The target is a PepSY domain-containing protein from Gammaproteobacteria, possibly just one domain of it. The binding site spans helices, strands and loops, and the binder is a helical miniprotein of 70 residues.

Target sequence: MKKLTAFILGFSLTLASPQLLAHSDHSDAEPITHDEASTKSQQVLEKLVSSKKLAGSWSLAKAKDLSPKKSHHGDTVWVALFVNADEKDGNKQHLYIVLDEVGNVLSAEHTEKL

Starting binder: SLRREREEEFLAEVERLGLSPEDMAFVRRNADKIFRINANQQGGFLDPDDPADREAFARVLAEAKRLAAQ

Here is the predicted structure of the unmutated complex.
Amino acid sequence: MKKLTAFILGFSLTLASPQLLAHSDHSDAEPITHDEASTKSQQVLEKLVSSKKLAGSWSLAKAKDLSPKKSHHGDTVWVALFVNADEKDGNKQHLYIVLDEVGNVLSAEHTEKL
Amino acid sequence: SLRREREEEFLAEVERLGLSPEDMAFVRRNADKIFRINANQQGGFLDPDDPADREAFARVLAEAKRLAAQ
């Protein structure tokens, strides 16, 4: 399955076995870089547009901010903020995509809940 | 952890789908896997009142069952 595994979902797959993505709470994977967090959050945004959870105008959005932050539990997470002024509902003009330190998606919501 | 909190919130939405008792028990036993599959496929969205989300979750559940049978 050489070519099929070259596009690794979420960078967490190994060649040793078919593997569920991001399948443990202990730190088996390395923390991702800022560039990797940027790529992953953009991919999540694109999936939300393609699945029609977001209007097509979101496909042009770029992360306005992408930084590590602390949750109220003390976890370090990546928070990517996307802004779309074309959304009619002002409460939906901001989208916060939250990733854990190894790049797993935790949430995509219009409010920043940490 | 924030992950555990988001998982609990997700399970509360799954409860509102009205799954069979068998399926809901499977979900609870495999909550971490189902949460992760849904997060990767749907960005963590689940509106129990949206038919498209109900159909998408059925696919998430089928995938989780398929992986568990391996």

Every structure and outcome here is a model's prediction, with no assay behind it. Each step makes substitutions in the reference, the best binder so far. Residues are the binder's unless marked as the target's.

## Step 1: Gln41Glu

Problem: Gln41, in helix 2, has no steady contact with the target. What does Gln41Glu do?

Solution: It is expected to help, and the variant becomes the reference. Glu41 grazes the target's Lys47, so attraction between opposite charges is a plausible reason.

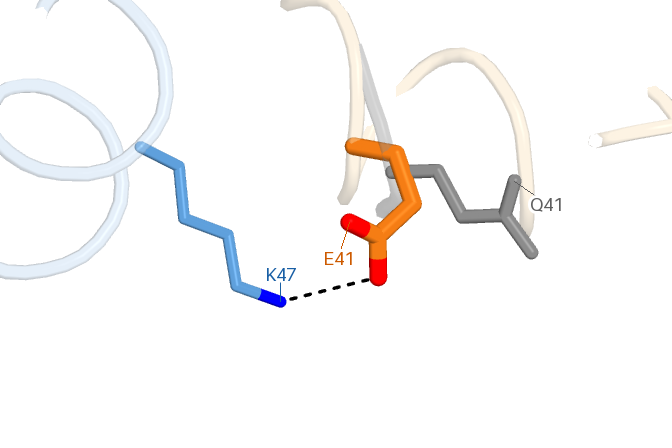
Gln41Glu beside the target's Lys47, with the old side chain gray, the new one orange and target residues blue. In every panel, a dashed line is a polar contact in that particular model; the discussion ignores those that don't recur across predictions.

## Step 2: Lys33Ala and Glu41Asp

Problem: In helix 2, Lys33 makes no lasting target contact and Glu41 grazes the target's Lys47. How do Lys33Ala and Glu41Asp fare together?

Solution: By the model, this variant is more likely to bind, and both substitutions carry forward. Ala33 also lacks a steady contact, while Asp41 keeps a negative charge near the target's Lys47. The contacts do not explain the gain, and neither substitution can be credited alone.

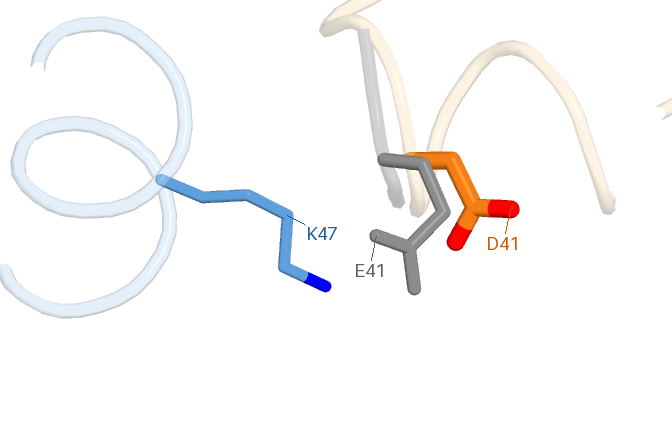
Glu41Asp beside the target's Lys47.

## Step 3: Arg6Gln and Gly43Trp

Problem: Arg6, in helix 1, lies against the target's Lys113 and hydrogen-bonds to its backbone. Gly43, in a loop, shares a backbone hydrogen bond with the target's Ala108. What follows from Arg6Gln with Gly43Trp?

Solution: The pair is expected to hurt greatly and is dropped. The binder shifts, Gln6 meeting the target's Leu106 and Trp43 its Lys40, Gln43, Val44, Lys47 and Val105. Both original hydrogen bonds disappear, and either loss could contribute.

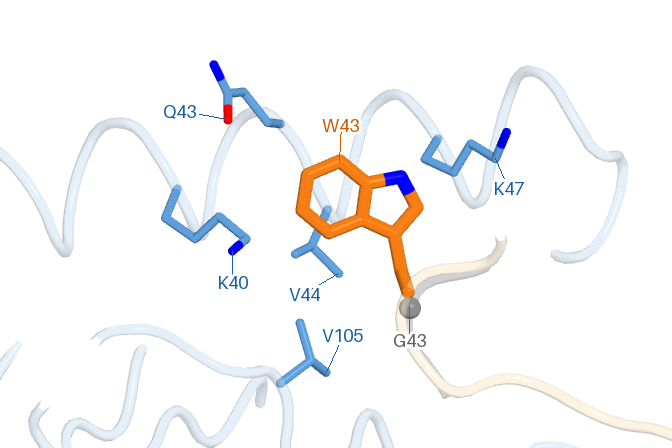
Gly43Trp with the target's Lys40, Gln43, Val44, Lys47 and Val105.

## Step 4: Ala39Phe

Problem: Ala39, in helix 2, rests on the target's Val105. What is the effect of Ala39Phe?

Solution: The model makes binding less likely, so alanine stays. Phe39 still touches the target's Val105, but the binder moves and Gly43 loses its backbone bond. The ring probably needs more room than this spot offers.

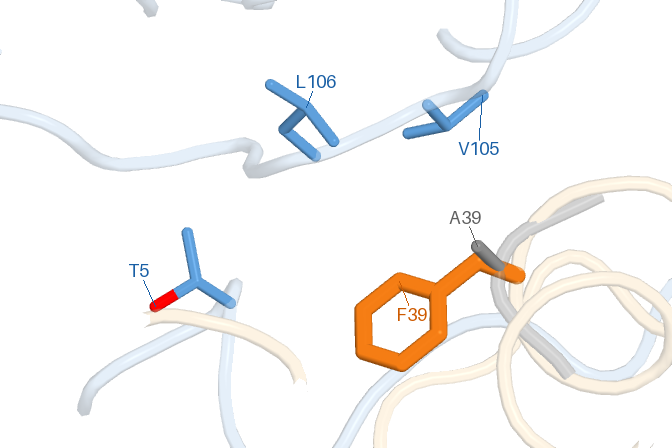
Ala39Phe with the target's Val105 and Leu106.

## Step 5: Gln42Ser

Problem: Gln42, in helix 2, lightly touches the target's Leu48, Ser51 and Lys53. How does Gln42Ser compare?

Solution: It is expected to hurt, and the reference stands. Ser42 reaches only the target's Leu48, and Glu9 loses its salt bridge to the target's Lys113. Glutamine's longer, neutral side chain may suit this patch better.

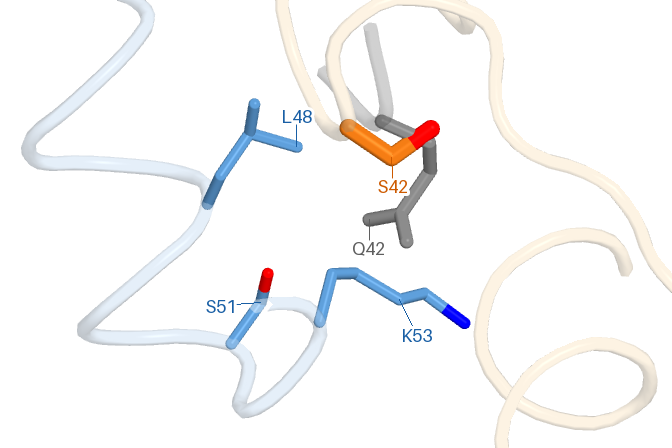
Gln42Ser with the target's Leu48, Ser51 and Lys53.

## Step 6: Glu9Lys

Problem: Glu9, in helix 1, forms a salt bridge with the target's Lys113 but sits near its like-charged Glu109. What does reversing the charge with Glu9Lys do?

Solution: Predicted binding is about the same, and glutamate stays. Lys9 pairs with the target's Glu109, while Arg6 no longer lies against its Lys113. One salt bridge seems to substitute for the other.

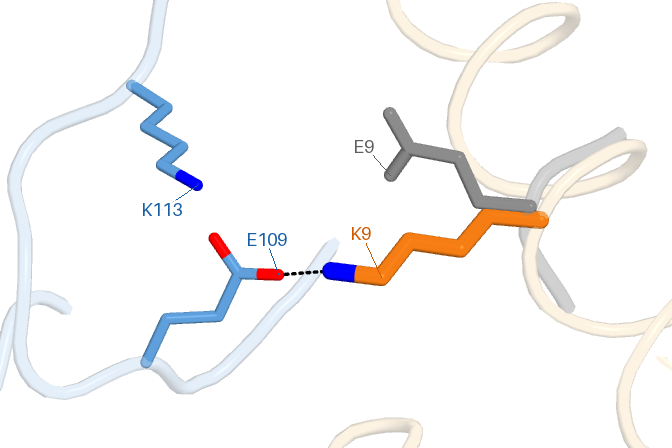
Glu9Lys with the target's Glu109 and Lys113.

## Step 7: Ala39Val and Asn40Gln

Problem: In helix 2, Ala39 rests on the target's Val105 and Asn40 hydrogen-bonds through its backbone to the target's Lys47. What comes of Ala39Val with Asn40Gln?

Solution: This variant is less likely to bind, by the model, and is set aside. In a shifted pose, Val39 contacts the target's Val105 and Leu106, while Gln40 only brushes its Lys47. Added bulk or the lost bond could be responsible.

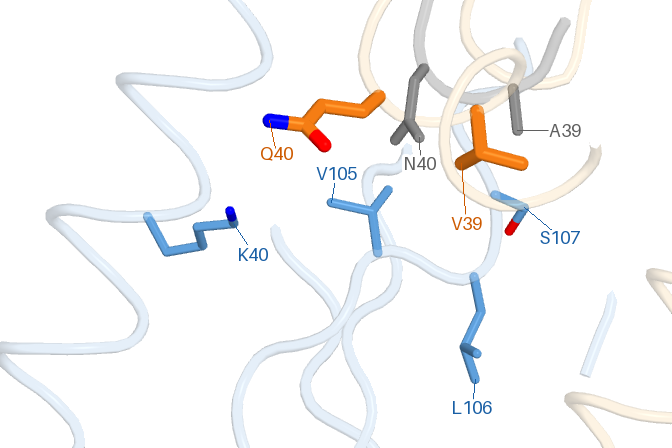
Ala39Val and Asn40Gln with the target's Lys40, Val105, Leu106 and Ser107.

## Step 8: Asp41Glu and Gln42Glu

Problem: Asp41 grazes the target's Lys47, and Gln42 its Leu48, Ser51 and Lys53. How do Asp41Glu and Gln42Glu perform?

Solution: Together they are expected to hurt, and neither is kept. The binder moves, yet both positions retain their light contacts, leaving the result unexplained. Extra negative charge near lysines is no guarantee of a gain.

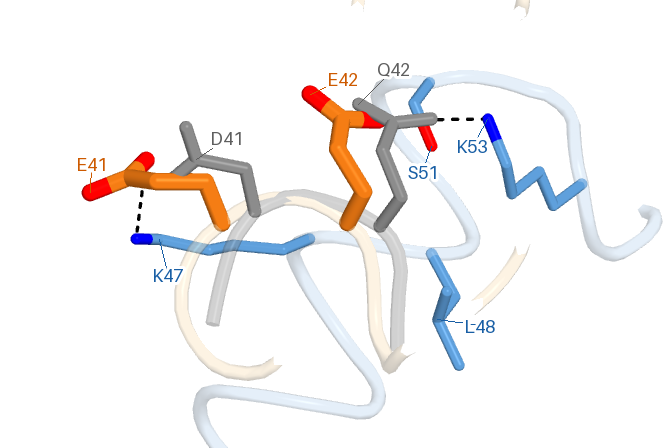
Asp41Glu and Gln42Glu with the target's Lys47, Leu48, Ser51 and Lys53.

## Step 9: Ser1Tyr and Asp41Tyr

Problem: Ser1, at the binder's tip, skims the target's His73 and Asp75, and Asp41 grazes its Lys47. What happens with Ser1Tyr and Asp41Tyr?

Solution: Binding becomes far less likely, by the model, and both are dropped. The binder cannot be placed with confidence, so there are no contacts to interpret. Either ring, or the lost charge, might be the cause.

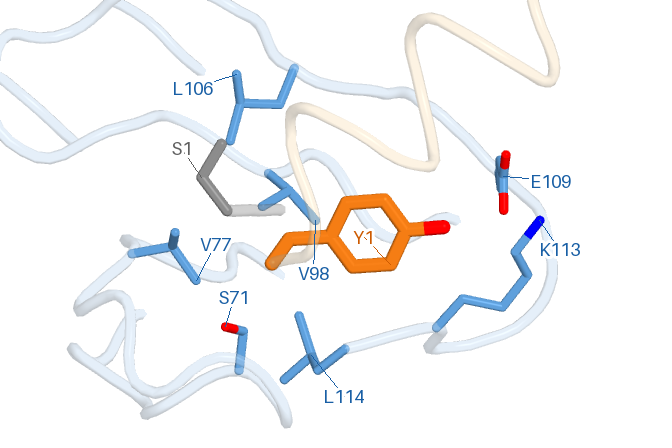
Ser1Tyr with target residues including Ser71, Val77, Leu106 and Leu114.

## Step 10: Phe35Asn

Problem: Phe35, in helix 2, lies on the target's Leu106. What does Phe35Asn change?

Solution: It is expected to hurt badly, so phenylalanine remains. The binder shifts, Asn35 meets the target's Phe7, and Leu2 leaves the target's Leu114. A small polar amide is probably a poor replacement for a ring covering a hydrophobic surface.

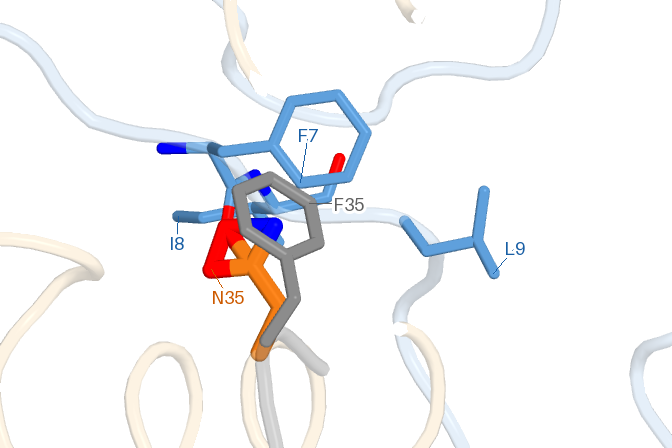
Phe35Asn with the target's Phe7, Ile8 and Leu9.

## Step 11: Arg6Trp

Problem: Arg6 lies along the target's Lys113, bonding to its backbone despite their like charges. How does Arg6Trp fare?

Solution: The model finds this variant much less likely to bind, and arginine stays. Trp6 settles on the target's Val98, Leu106 and Ser107 in an altered pose. Phe35 loses the target's Leu106, and Glu9 loses its salt bridge. Arginine's reach and hydrogen bond apparently outweigh the charge repulsion.

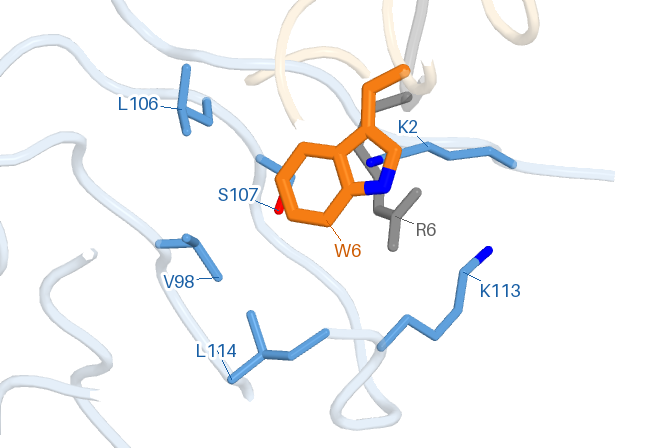
Arg6Trp with the target's Val98, Leu106, Ser107 and Lys113.

## Step 12: Gly43Phe

Problem: Gly43 pairs backbone to backbone with the target's Ala108. What does Gly43Phe do on its own?

Solution: It is expected to hurt greatly and is discarded. The binder moves, and Phe43 lands on the same target residues as Trp43 did, without the backbone bond. Both results suggest that glycine permits a close approach that rings prevent.

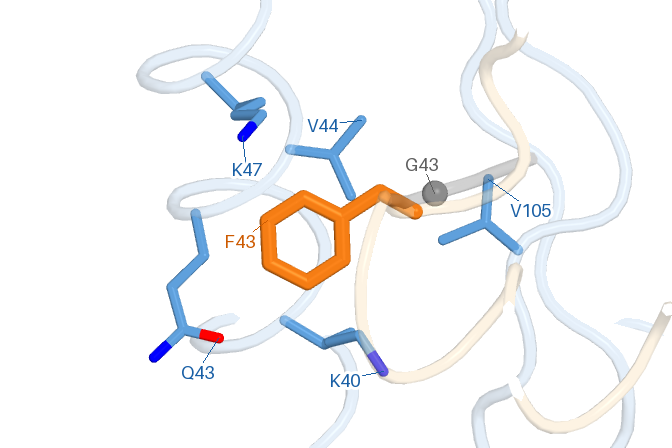
Gly43Phe with the target's Lys40, Gln43, Val44, Lys47 and Val105.

## Step 13: Asn40Tyr

Problem: The backbone of Asn40 hydrogen-bonds to the target's Lys47. What is the result of Asn40Tyr?

Solution: By the model, binding is far less likely, and asparagine is retained. The pose changes, leaving Tyr40 only glancing contacts with the target's Lys40, Lys47 and Val105. As with glutamine, a larger side chain may disturb the backbone's placement.

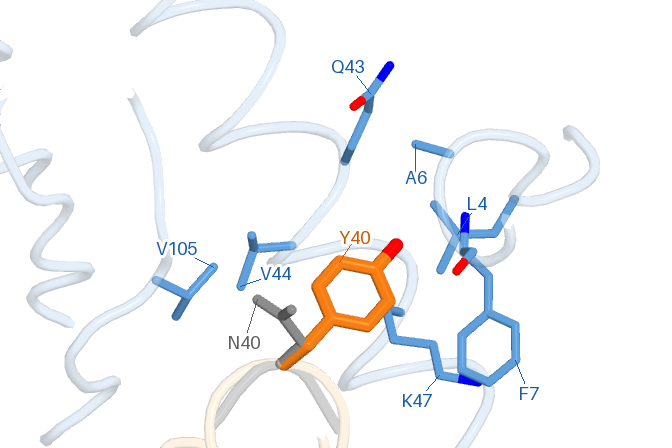
Asn40Tyr with target residues including Gln43, Val44, Lys47 and Val105.

## Step 14: Phe45Gln

Problem: Phe45, in a loop, sits against the target's Leu48, Lys53 and Ala108. How does Phe45Gln compare?

Solution: It is expected to help, giving a new reference. The binder repositions, and Gln45 lies against the target's Glu109 and hydrogen-bonds to it. An amide can donate a bond to that acidic residue where phenylalanine cannot, which may explain the gain.

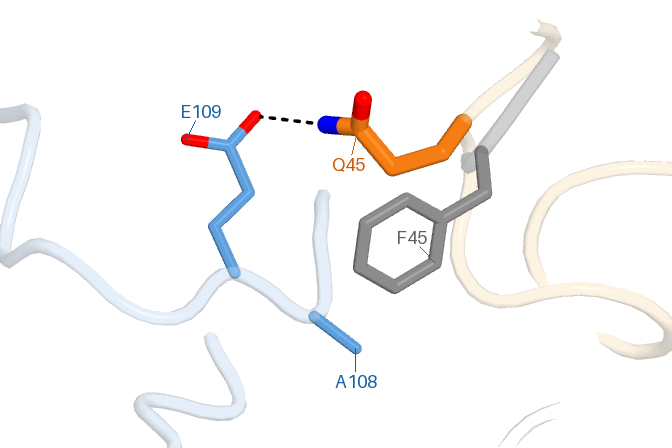
Phe45Gln with the target's Ala108 and Glu109.

## Step 15: Arg36Pro

Problem: In the reference, Arg36 of helix 2 hydrogen-bonds to the backbone of the target's Ala22, His23 and Ser24, and rests on the latter two. What does Arg36Pro do?

Solution: The variant is much less likely to bind, by the model, and is dropped. Pro36 has no steady target contact, and the binder shifts. New bonds from Asn40 to the target's Lys40 and Val105 do not compensate. Proline cannot donate arginine's hydrogen bonds and probably distorts the helix too.

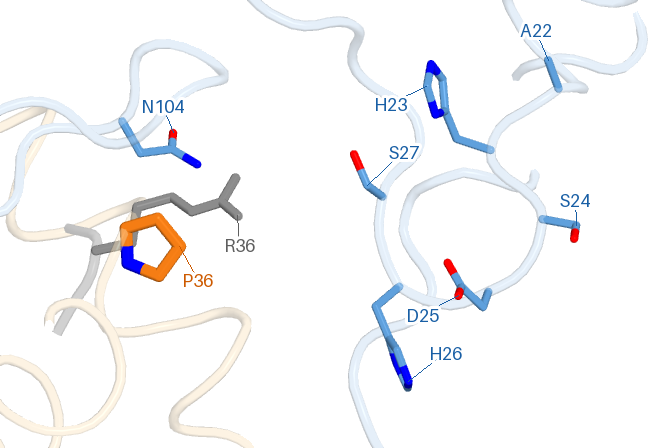
Arg36Pro with the target's Ala22, His23 and Ser24.

## Step 16: Arg6Gln

Problem: Arg6 still lies against the target's Lys113 and bonds to its backbone. How does Arg6Gln fare alone?

Solution: It is expected to hurt, so the reference holds. Gln6 merely brushes the target's Leu106, Ser107 and Lys113, although Gln45 gains contact with the target's Lys53. As with tryptophan, the lost hydrogen bond is a likely cost.

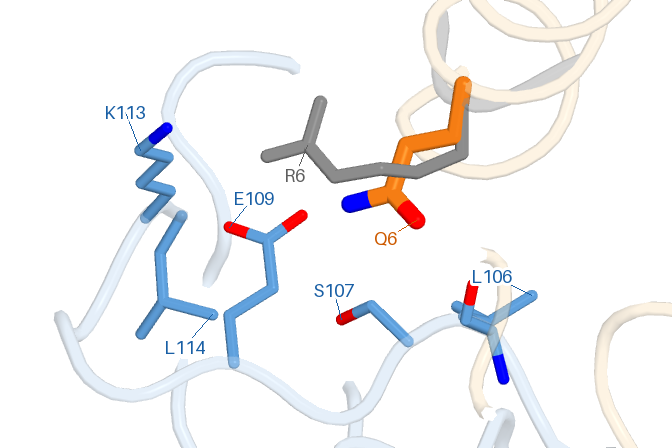
Arg6Gln with the target's Leu106, Ser107 and Lys113.

## Step 17: Leu67Tyr

Problem: Leu67, in helix 3, touches the target's Gln19 and Leu20 and hydrogen-bonds through its backbone to the target's Ser17. What follows from Leu67Tyr?

Solution: The model sees little difference in binding, and leucine stays. The pose shifts and Tyr67 makes no lasting target contact, suggesting that this patch contributes little.

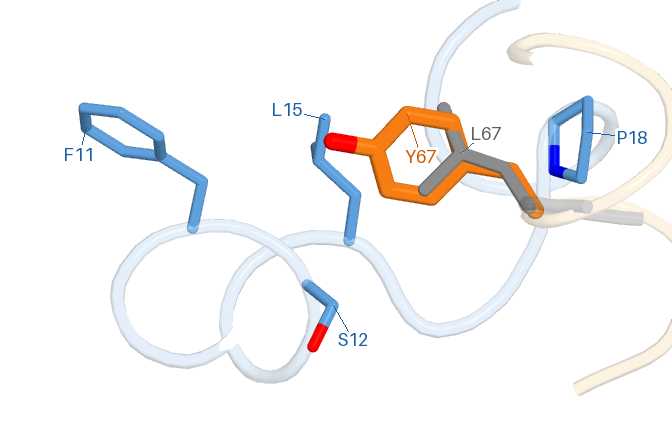
Leu67Tyr with the target's Phe11, Ser12, Leu15 and Pro18.

## What this target wants

The best design comes from step 14 and carries Lys33Ala, Gln41Asp and Phe45Gln. By the model, it is far more likely to bind than the starting binder, and its interface is confidently predicted.

Final binder: SLRREREEEFLAEVERLGLSPEDMAFVRRNADAIFRINANDQGGQLDPDDPADREAFARVLAEAKRLAAQ

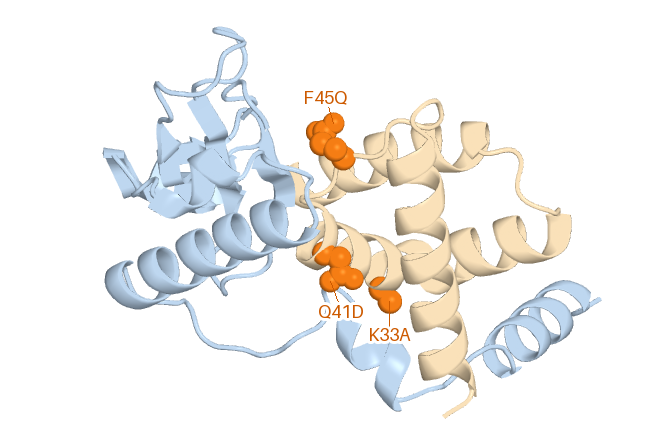
The final complex, with the target pale blue, the binder pale orange and side chains that differ from the start as orange spheres.

The predictions favor a hydrophobic Phe35 on the target's Leu106, a small Ala39 on its Val105, and Gly43 bonding to the backbone of its Ala108. They also favor long hydrogen-bond donors: Arg6 at the target's Lys113, and Arg36 at its Ala22 to Ser24.

Around these, they prefer an acid at position 41, where Asp41 ends up in a salt bridge with the target's Lys47. They also prefer Asn40, Gln42 and a polar Gln45 facing the target's Glu109. Position 9 accepts either charge, and position 67 tolerates tyrosine.

The substitutions to avoid, on these predictions, are aromatic rings at positions 6, 39, 40 and 43, a small polar residue at 35, and proline at 36.